The target was an HNH endonuclease from Streptomycetaceae.

Target sequence: MKSHSKRREAIARGNNAAARLRRAVRKAVRGTCARCLTDYLPSAVDIDHIIPLSRGGEDVDSNVQVLCKLCHKLKTNEDFNRKPLPF

Starting antibody Fv, with VH and VL each numbered sequentially: VH: EVQLVESGGGVVQPGRSLRLSCAASGFTFSDYAMHWVRQAPGKGLEWVAVITFFLNEKYYADSVKGRFTISRDNSKSTLYLQMNNLRAEDTAVYYCARGLSRLSYRGDGGGSYFDYWGQGTLVTVSS VL: QSVLTQPPSVSAAPGQKVTISCSGSSSNIALFDVSWYQQLPGTAPKLLIYDNNKRPSGIPDRFSGSKSGTSATLGITGLQTGDEADYYCGTVDPLLAAWVFGGGTKLTVL

Backbone model:
């Protein structure tokens, strides 16, 4: 029987990755876009799930990245082209 | 006066390793993203890697991922490239190039450019 | 096969004008600023144009840059024998998550 507390702690550390990355960007006062490889002010970047949560992606460190607004728009278009949104 | 001086090139056999250094002076090294760019003999320029000031994030060209590691020591104003499992196709002059300052503002679509380059160091991978 | 395409060579006489093209795509040149680099024989590259059309201090105004659609162009007027070099365009490609250069253009001044 697995400990309820340890299982939730492991899930919590695996989740919240986007919030952790946003805090790191704010602390550094810069975020590097993973696609255009350029540094931006925190207000000019988004935290993106590489595999969208709506498509089964998890909020874990291996599934989050920093994108500038332009690259985020490009990536969002790619995600929609792969298959329709649920609605 | 901005200067970038590469060293550590040489002749090595395939499968071996080399470590390149780039000594920087004349600017606040820790404020800049730093890049490696290589040029095979008689060929064009190929971007290899970048290390940012932010979280020391590192990005690589597909041709070197898993084999090369970029790093920096801001206290020594020095950029490094650890090259493992070298192949004949890695034969090139390796340049250290300065990217954008952390103080630069970039709007959408600005990207980056390389305003200062070192003289290069030659790596030859030969049987 | 380079992501950005440049003619392999161009030539003209001293005093003449040349242009060097750089063809890319809707994901790179159309969206991101282009820079140009001059590489004189036996030397390291040097930044010539940044942000599509801006010159660093020390680069004369006979060098110019422009961009339209998915192509960028370097213009050189009043050609001098000292302009004989290789010229490279470069930009970022967000689909590759990499910086990319053109294949280079050798300028010969006859």
């Amino acid at each position: 029987m697995k400990s309820h507390s340890k299982r939730r702690e492991a899930i919590a550390r695996g989740n919240n990755a986007a919030a952790r990355l946003r805090r790191a960007v704010r602390k550094a006062v810069r975020g590097t876009c993973a696609r255009c490889l350029t540094d931006y002010l925190p207000s000019a970047v988004d935290i993106d799930h590489i595999i969208p949560l709506s498509r089964g992606g998890e909020d874990v460190d291996s599934n989050v990245q920093v994108l500038c607004k332009l690259c985020h728009k490009l990536k969002t278009n790619e995600d929609f082209n792969r298959k329709p949104l649920p609605f | 006066e901005v200067q970038l001086v590469e060293s550590g090139g040489g002749v090595v056999q395939p499968g071996r390793s080399l470590r390149l250094s780039c000594a920087a002076s004349g600017f606040t090294f820790s404020d800049y993203a730093m890049h490696w760019v290589r040029q095979a003999p008689g060929k064009g320029l190929e971007w290899v890697a970048v290390i940012t000031f932010f979280l020391n994030e590192k990005y690589y060209a597909d041709s070197v991922k898993g084999r090369f590691t970029i790093s920096r020591d801001n206290s020594k104003s020095t950029l490094y490239l650890q090259m493992n499992n070298l192949r004949a196709e890695d034969t090139a002059v390796y340049y250290c190039a300065r990217g954008l300052s952390r103080l630069s503002y970039r709007g959408d679509g600005g990207g980056s450019y390389f305003d200062y380059w070192g003289q290069g160091t030659l790596v030859t991978v030969s049987s | 096969q380079s992501v950005l395409t440049q003619p392999p060579s161009v030539s003209a006489a001293p005093g003449q004008k040349v242009t060097i093209s750089c063809s890319g795509s809707s994901s790179n040149i159309a969206l991101f600023d282009v820079s140009w680099y001059q590489q004189l024989p036996g030397t390291a590259p040097k930044l010539l144009i940044y942000d599509n059309n801006k010159r660093p201090s020390g680069i004369p105004d006979r060098f110019s840059g422009s961009k339209s659609g998915t192509s960028a162009t370097l213009g050189i007027t009043g050609l001098q024998t000292g302009d004989e070099a290789d010229y490279y365009c470069g930009t970022v490609d967000p689909l590759l998550a990499a910086w990319v250069f053109g294949g280079g253009t050798k300028l010969t001044v006859l």

All structures and binding outcomes described here were computed, and none came from an experiment.

Step 1, VH Phe54Lys, reduced predicted binding. The phenylalanine had rested against target Ala24, Val25, Ala28, Arg30 and Gly31, whereas the variant could not be placed reliably. A positive charge probably suited this largely nonpolar patch poorly, especially beside an arginine. The starting design remained the reference, the best design so far.

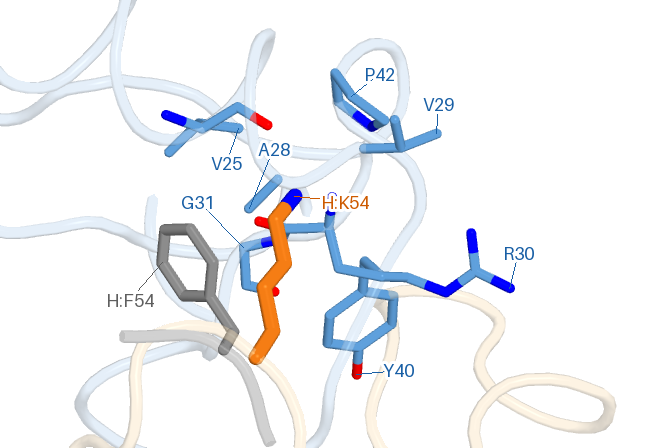
VH Phe54Lys laid onto the earlier pose near target Val25, Ala28 and Arg30, with the old side chain gray, the new one orange and target residues blue. Each close-up shows one of several predicted models, with close polar atoms joined by dashes; the description keeps to bonds found in a majority of the models.

In step 2, VL Pro94Ile was predicted to be strongly deleterious and was dropped. Proline had contacted target Arg35 and Leu74, and no dependable complex emerged without it. Since isoleucine is also nonpolar, proline's compact shape or its restraint of the CDR-L3 backbone may have been what mattered.

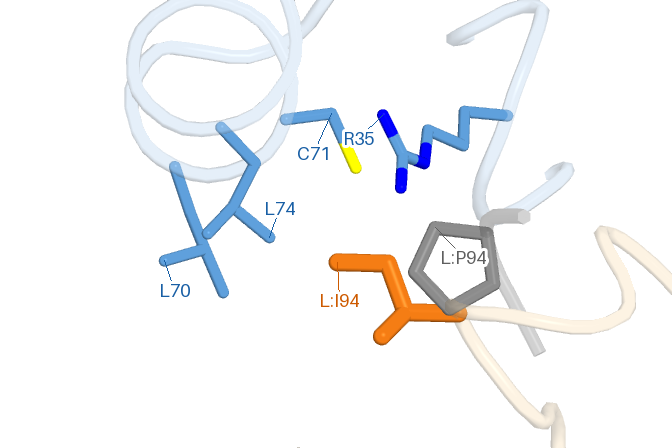
VL Pro94Ile with target Arg35, Leu70, Cys71 and Leu74.

With VH Ser112Trp in step 3, predicted binding was greatly reduced, and the reference stood. The serine had only grazed target Thr38, and the variant's binding mode was uncertain. There may have been too little room for an indole beside this target strand.

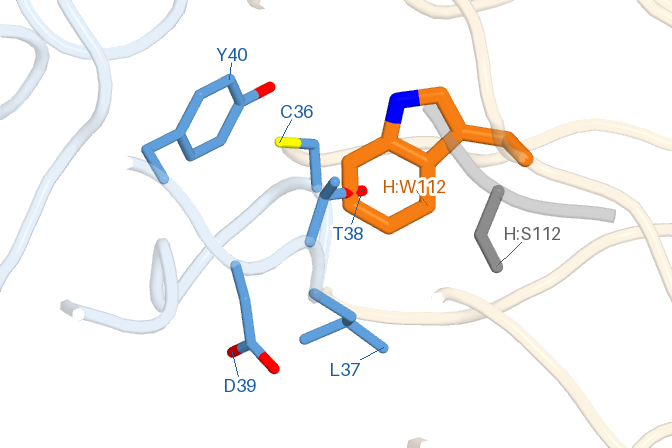
VH Ser112Trp laid onto the earlier pose beside target Leu37, Thr38 and Asp39.

Step 4 combined VH Phe53Trp/Arg102Ser with VL Ser26Val and improved predicted binding. VH Trp53 kept the phenylalanine's contacts with target Arg30 and Asp39, reached Ala28 and hydrogen-bonded to Asp39, as an indole NH can. VH Ser102 gave up a backbone hydrogen bond to target Arg30, while VL Val26 newly met target Phe87. No substitution could be credited alone, and all three entered the reference.

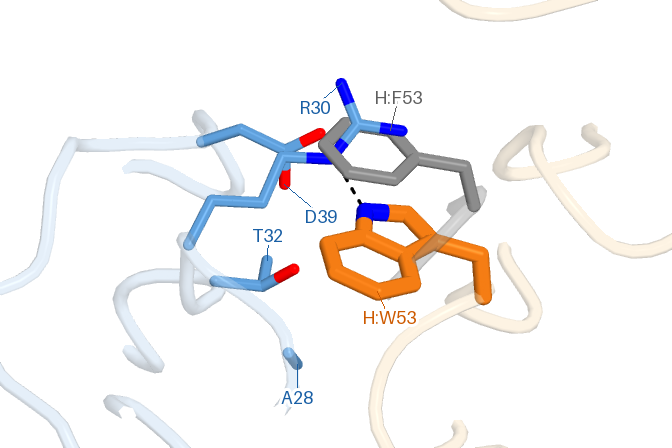
VH Phe53Trp with target Ala28, Arg30, Thr32 and Asp39.

The step 5 variant, VH Ser101Arg, was predicted to bind far more weakly and was discarded. Serine had sat against target Asp39 and hydrogen-bonded to its backbone. Arginine yielded no trustworthy arrangement, perhaps because it was too long for that close approach.

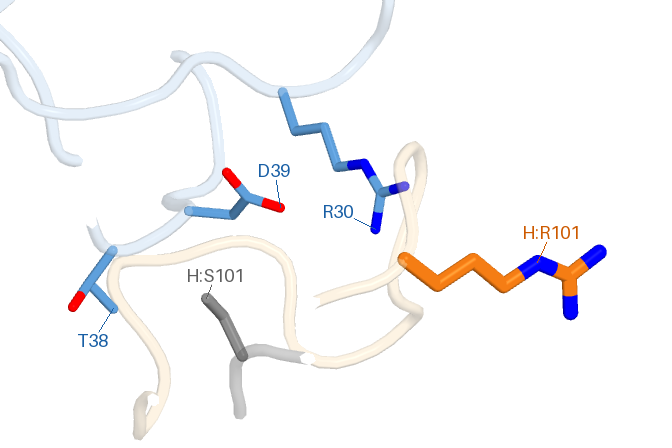
VH Ser101Arg laid onto the earlier pose near target Arg30, Thr38 and Asp39.

In step 6, VH Leu103Phe/Ser112Gly with VL Ala98Ser reduced predicted binding. VH Leu103 had nestled among target Arg30, Asp39, Tyr40 and Leu41, but the rigid phenyl ring retained only Leu41. VH Gly112 lost contact with target Thr38, and VL position 98 stayed marginal. Either VH change could have been responsible, and none of the three was kept.

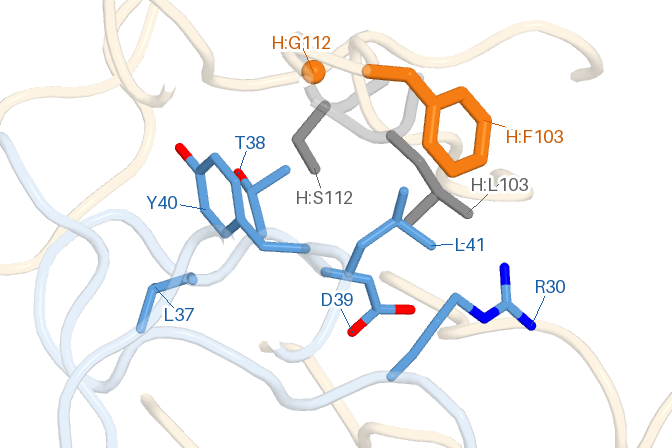
VH Leu103Phe/Ser112Gly along the target segment from Leu37 to Leu41, with Arg30.

Step 7, VH Tyr59Glu with VL Ser27Ala/Phe32Asn, was predicted to be strongly deleterious. VH Glu59 still met target Leu37 but no longer Ala34. VL Phe32 had covered target Cys36 and Leu70, whereas asparagine merely brushed Cys36, and VL Ala27 lost a faint contact with target Phe87. Replacing aromatic rings with polar groups on nonpolar surfaces was the likely cost, and the reference stayed.

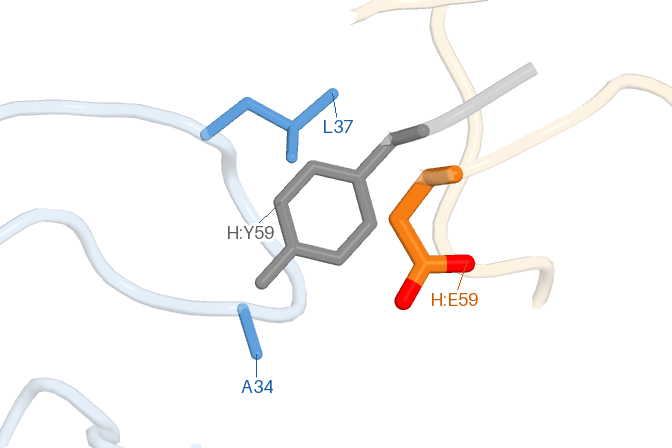
VH Tyr59Glu with target Ala34 and Leu37.

VL Leu31Phe, in step 8, improved predicted binding and became part of the reference. Leucine had contacted target Leu70, and the larger ring added target Phe87, plausibly bridging the two hydrophobic side chains. Nearby, VL Leu95 settled against target Leu74, and VL Ala97 against target Arg35.

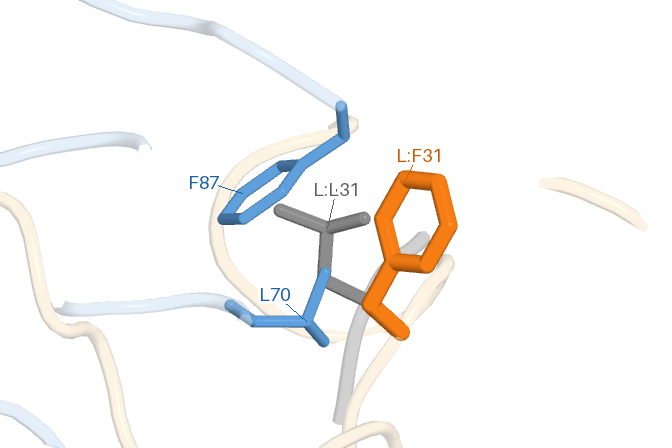
VL Leu31Phe with target Leu70 and Phe87.

Predicted binding was essentially unchanged by VL Ser27His in step 9. Histidine lay against target Phe87, which serine had only skimmed, but extra contact with this terminal residue was apparently not enough by itself. Serine was retained.

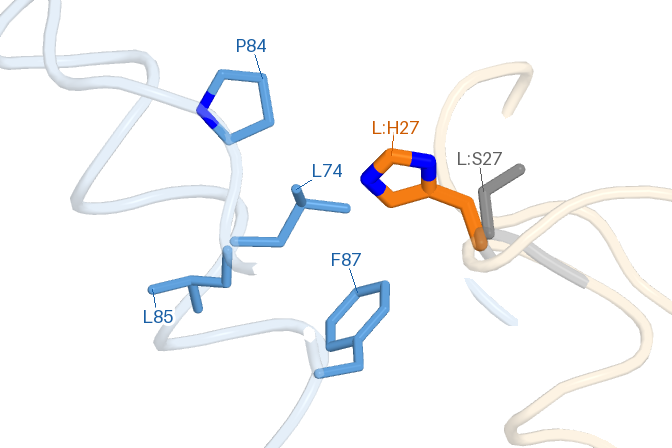
VL Ser27His near target Leu74, Pro84, Leu85 and Phe87.

Step 10 introduced VH Phe54Tyr/Leu55Ile with VL Phe31Asn, and the variant was predicted to bind more weakly. VH Tyr54 lost target Leu21 and Ala24, while VH Ile55 remained peripheral. VL Asn31 left target Leu70 and scarcely reached Phe87. Hydrogen bonds from VH Asp31 to target Arg30 and from VH Trp53 to target Asp39 also disappeared. Added polarity at either phenylalanine site may have hurt, and the set was rejected.

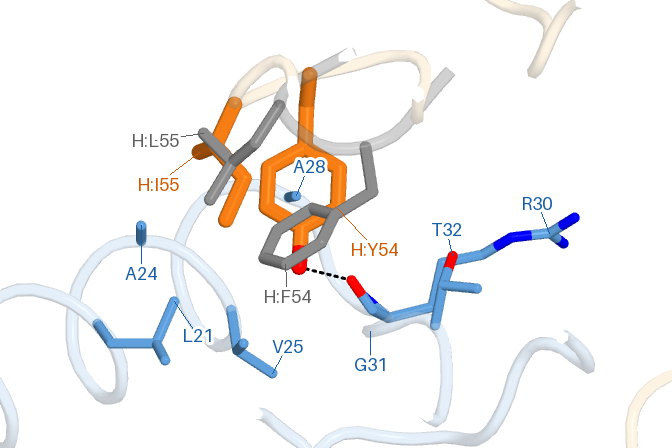
VH Phe54Tyr/Leu55Ile beside target Leu21, Ala24, Val25 and Ala28.

In step 11, VH Asp31Glu was predicted to be neutral and was not adopted. Both residues made a backbone hydrogen bond with target Arg30, an interaction that seemed indifferent to the length of the acidic side chain.

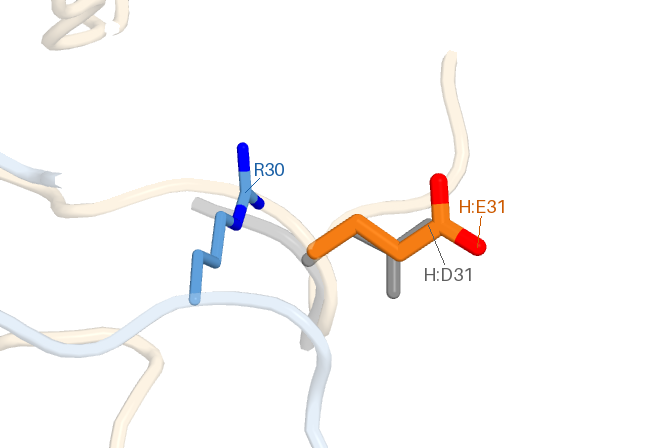
VH Asp31Glu with target Arg30.

For step 12, VL Ala97Val, predicted binding improved, giving a new reference. Valine contacted target Arg35 just as alanine had, and may have covered the arginine's aliphatic stem more fully. The contacts did not establish this, and VH Ser101 and VH Asp108 actually loosened from target Thr38 and Leu70, respectively.

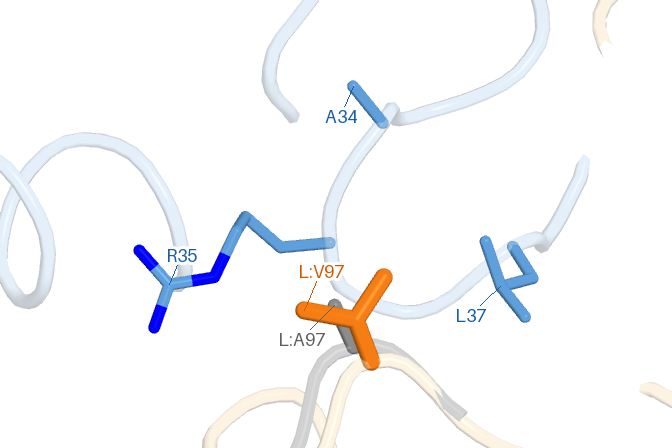
VL Ala97Val with target Ala34, Arg35 and Leu37.

Step 13, VH Ser101Gln/Ser104Thr with VL Ser27Thr, reduced predicted binding and was set aside. VH Gln101 touched target Thr38 and hydrogen-bonded to Asp39, but serine's bond to the Asp39 backbone was gone. VH Thr104 made firmer contact with target Tyr40, and VL Thr27 grazed target Phe87. The lost backbone bond was a plausible cause, though it was not isolated.

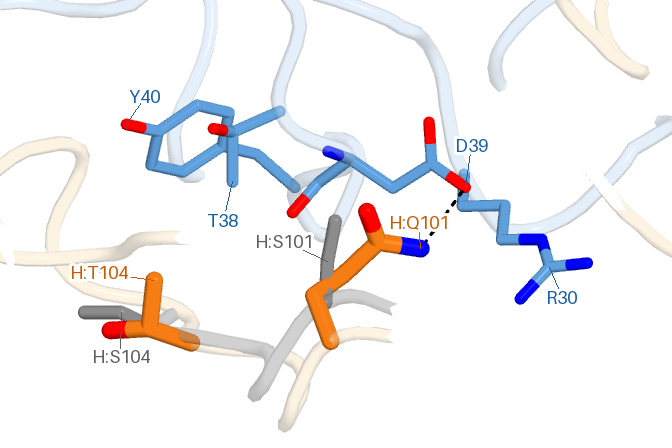
VH Ser101Gln/Ser104Thr with target Arg30, Thr38, Asp39 and Tyr40.

In step 14, VH Ser101Glu was predicted to weaken binding greatly, so serine stayed. Glutamate lost the hydrogen bond and hardly reached target Asp39, while VH Leu103 came away from target Asp39 and Tyr40. Charge repulsion probably compounded the size problem suggested by arginine and glutamine.

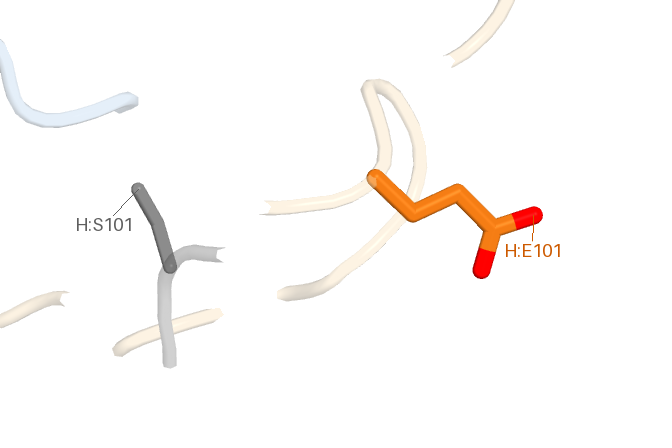
VH Ser101Glu, with the old binder laid onto the new pose and no target residue near enough to draw.

Step 15 paired VH Tyr59His/Ser101Arg with VL Phe31Tyr and sharply reduced predicted binding. VH His59 preserved the contacts with target Ala34 and Leu37. VH Arg101 formed a salt bridge with target Asp39, but lacked the backbone bond and approached the like-charged target Arg30. VL Tyr31 held target Phe87 but lost Leu70. Given step 5, the arginine was the leading suspect, and nothing was carried forward.

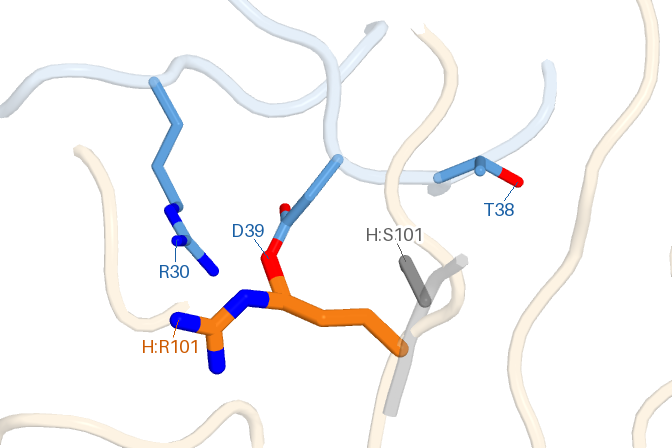
VH Ser101Arg with target Arg30, Thr38 and Asp39.

VH Asp108Pro, in step 16, was predicted to be strongly deleterious and was not kept. Proline pressed against target Leu70, which aspartate had only brushed, but VH Ser101 lost its hold on target Asp39, and VH Asp31 its bond to target Arg30. Restricting the backbone may have reshaped CDR-H3.

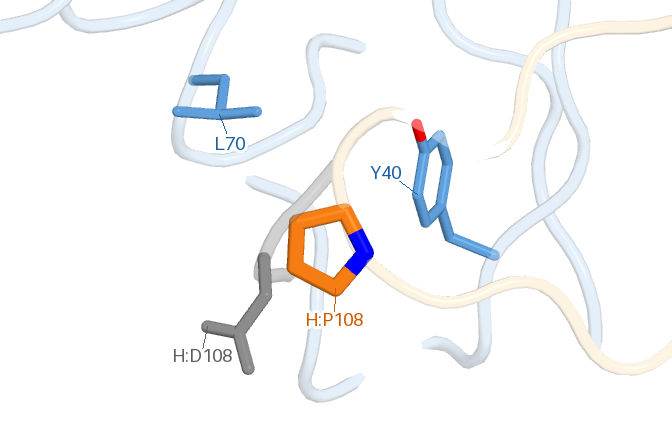
VH Asp108Pro with target Tyr40 and Leu70.

The best design was the step 12 reference, carrying VH Phe53Trp/Arg102Ser and VL Ser26Val/Leu31Phe/Ala97Val. It was predicted to bind far more tightly than the start, with a confidently modelled interface.

Final sequence: VH: EVQLVESGGGVVQPGRSLRLSCAASGFTFSDYAMHWVRQAPGKGLEWVAVITWFLNEKYYADSVKGRFTISRDNSKSTLYLQMNNLRAEDTAVYYCARGLSSLSYRGDGGGSYFDYWGQGTLVTVSS VL: QSVLTQPPSVSAAPGQKVTISCSGSVSNIAFFDVSWYQQLPGTAPKLLIYDNNKRPSGIPDRFSGSKSGTSATLGITGLQTGDEADYYCGTVDPLLVAWVFGGGTKLTVL

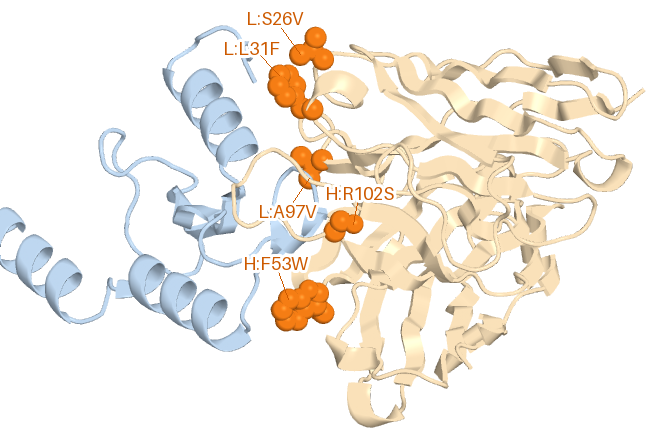
The final complex, with the target pale blue, the binder pale orange and side chains that differ from the start as orange spheres.

Overall, the predictions favored nonpolar cover for this target's hydrophobic patches. That meant phenylalanine at VH 54 against the target helix from Leu21 to Ala28, and aromatic VH Trp47 and Tyr59 over target Leu37. On VL, it meant Phe31 spanning target Leu70 and Phe87, Phe32 on target Cys36, and Pro94 and Val97 at target Arg35. Around target Asp39, they favored small VH Ser101 bonding to the backbone, with hydrogen-bonding VH Trp53 and aliphatic VH Leu103 alongside, although the latter two were never tested alone.

The predictions argued against long side chains of either charge at VH 101, bulk at VH 112, polar replacements for the interface phenylalanines, proline at VH 108 and loss of proline at VL 94. A new contact, even a salt bridge, brought no predicted benefit when VH Ser101's hydrogen bond to the target backbone was lost.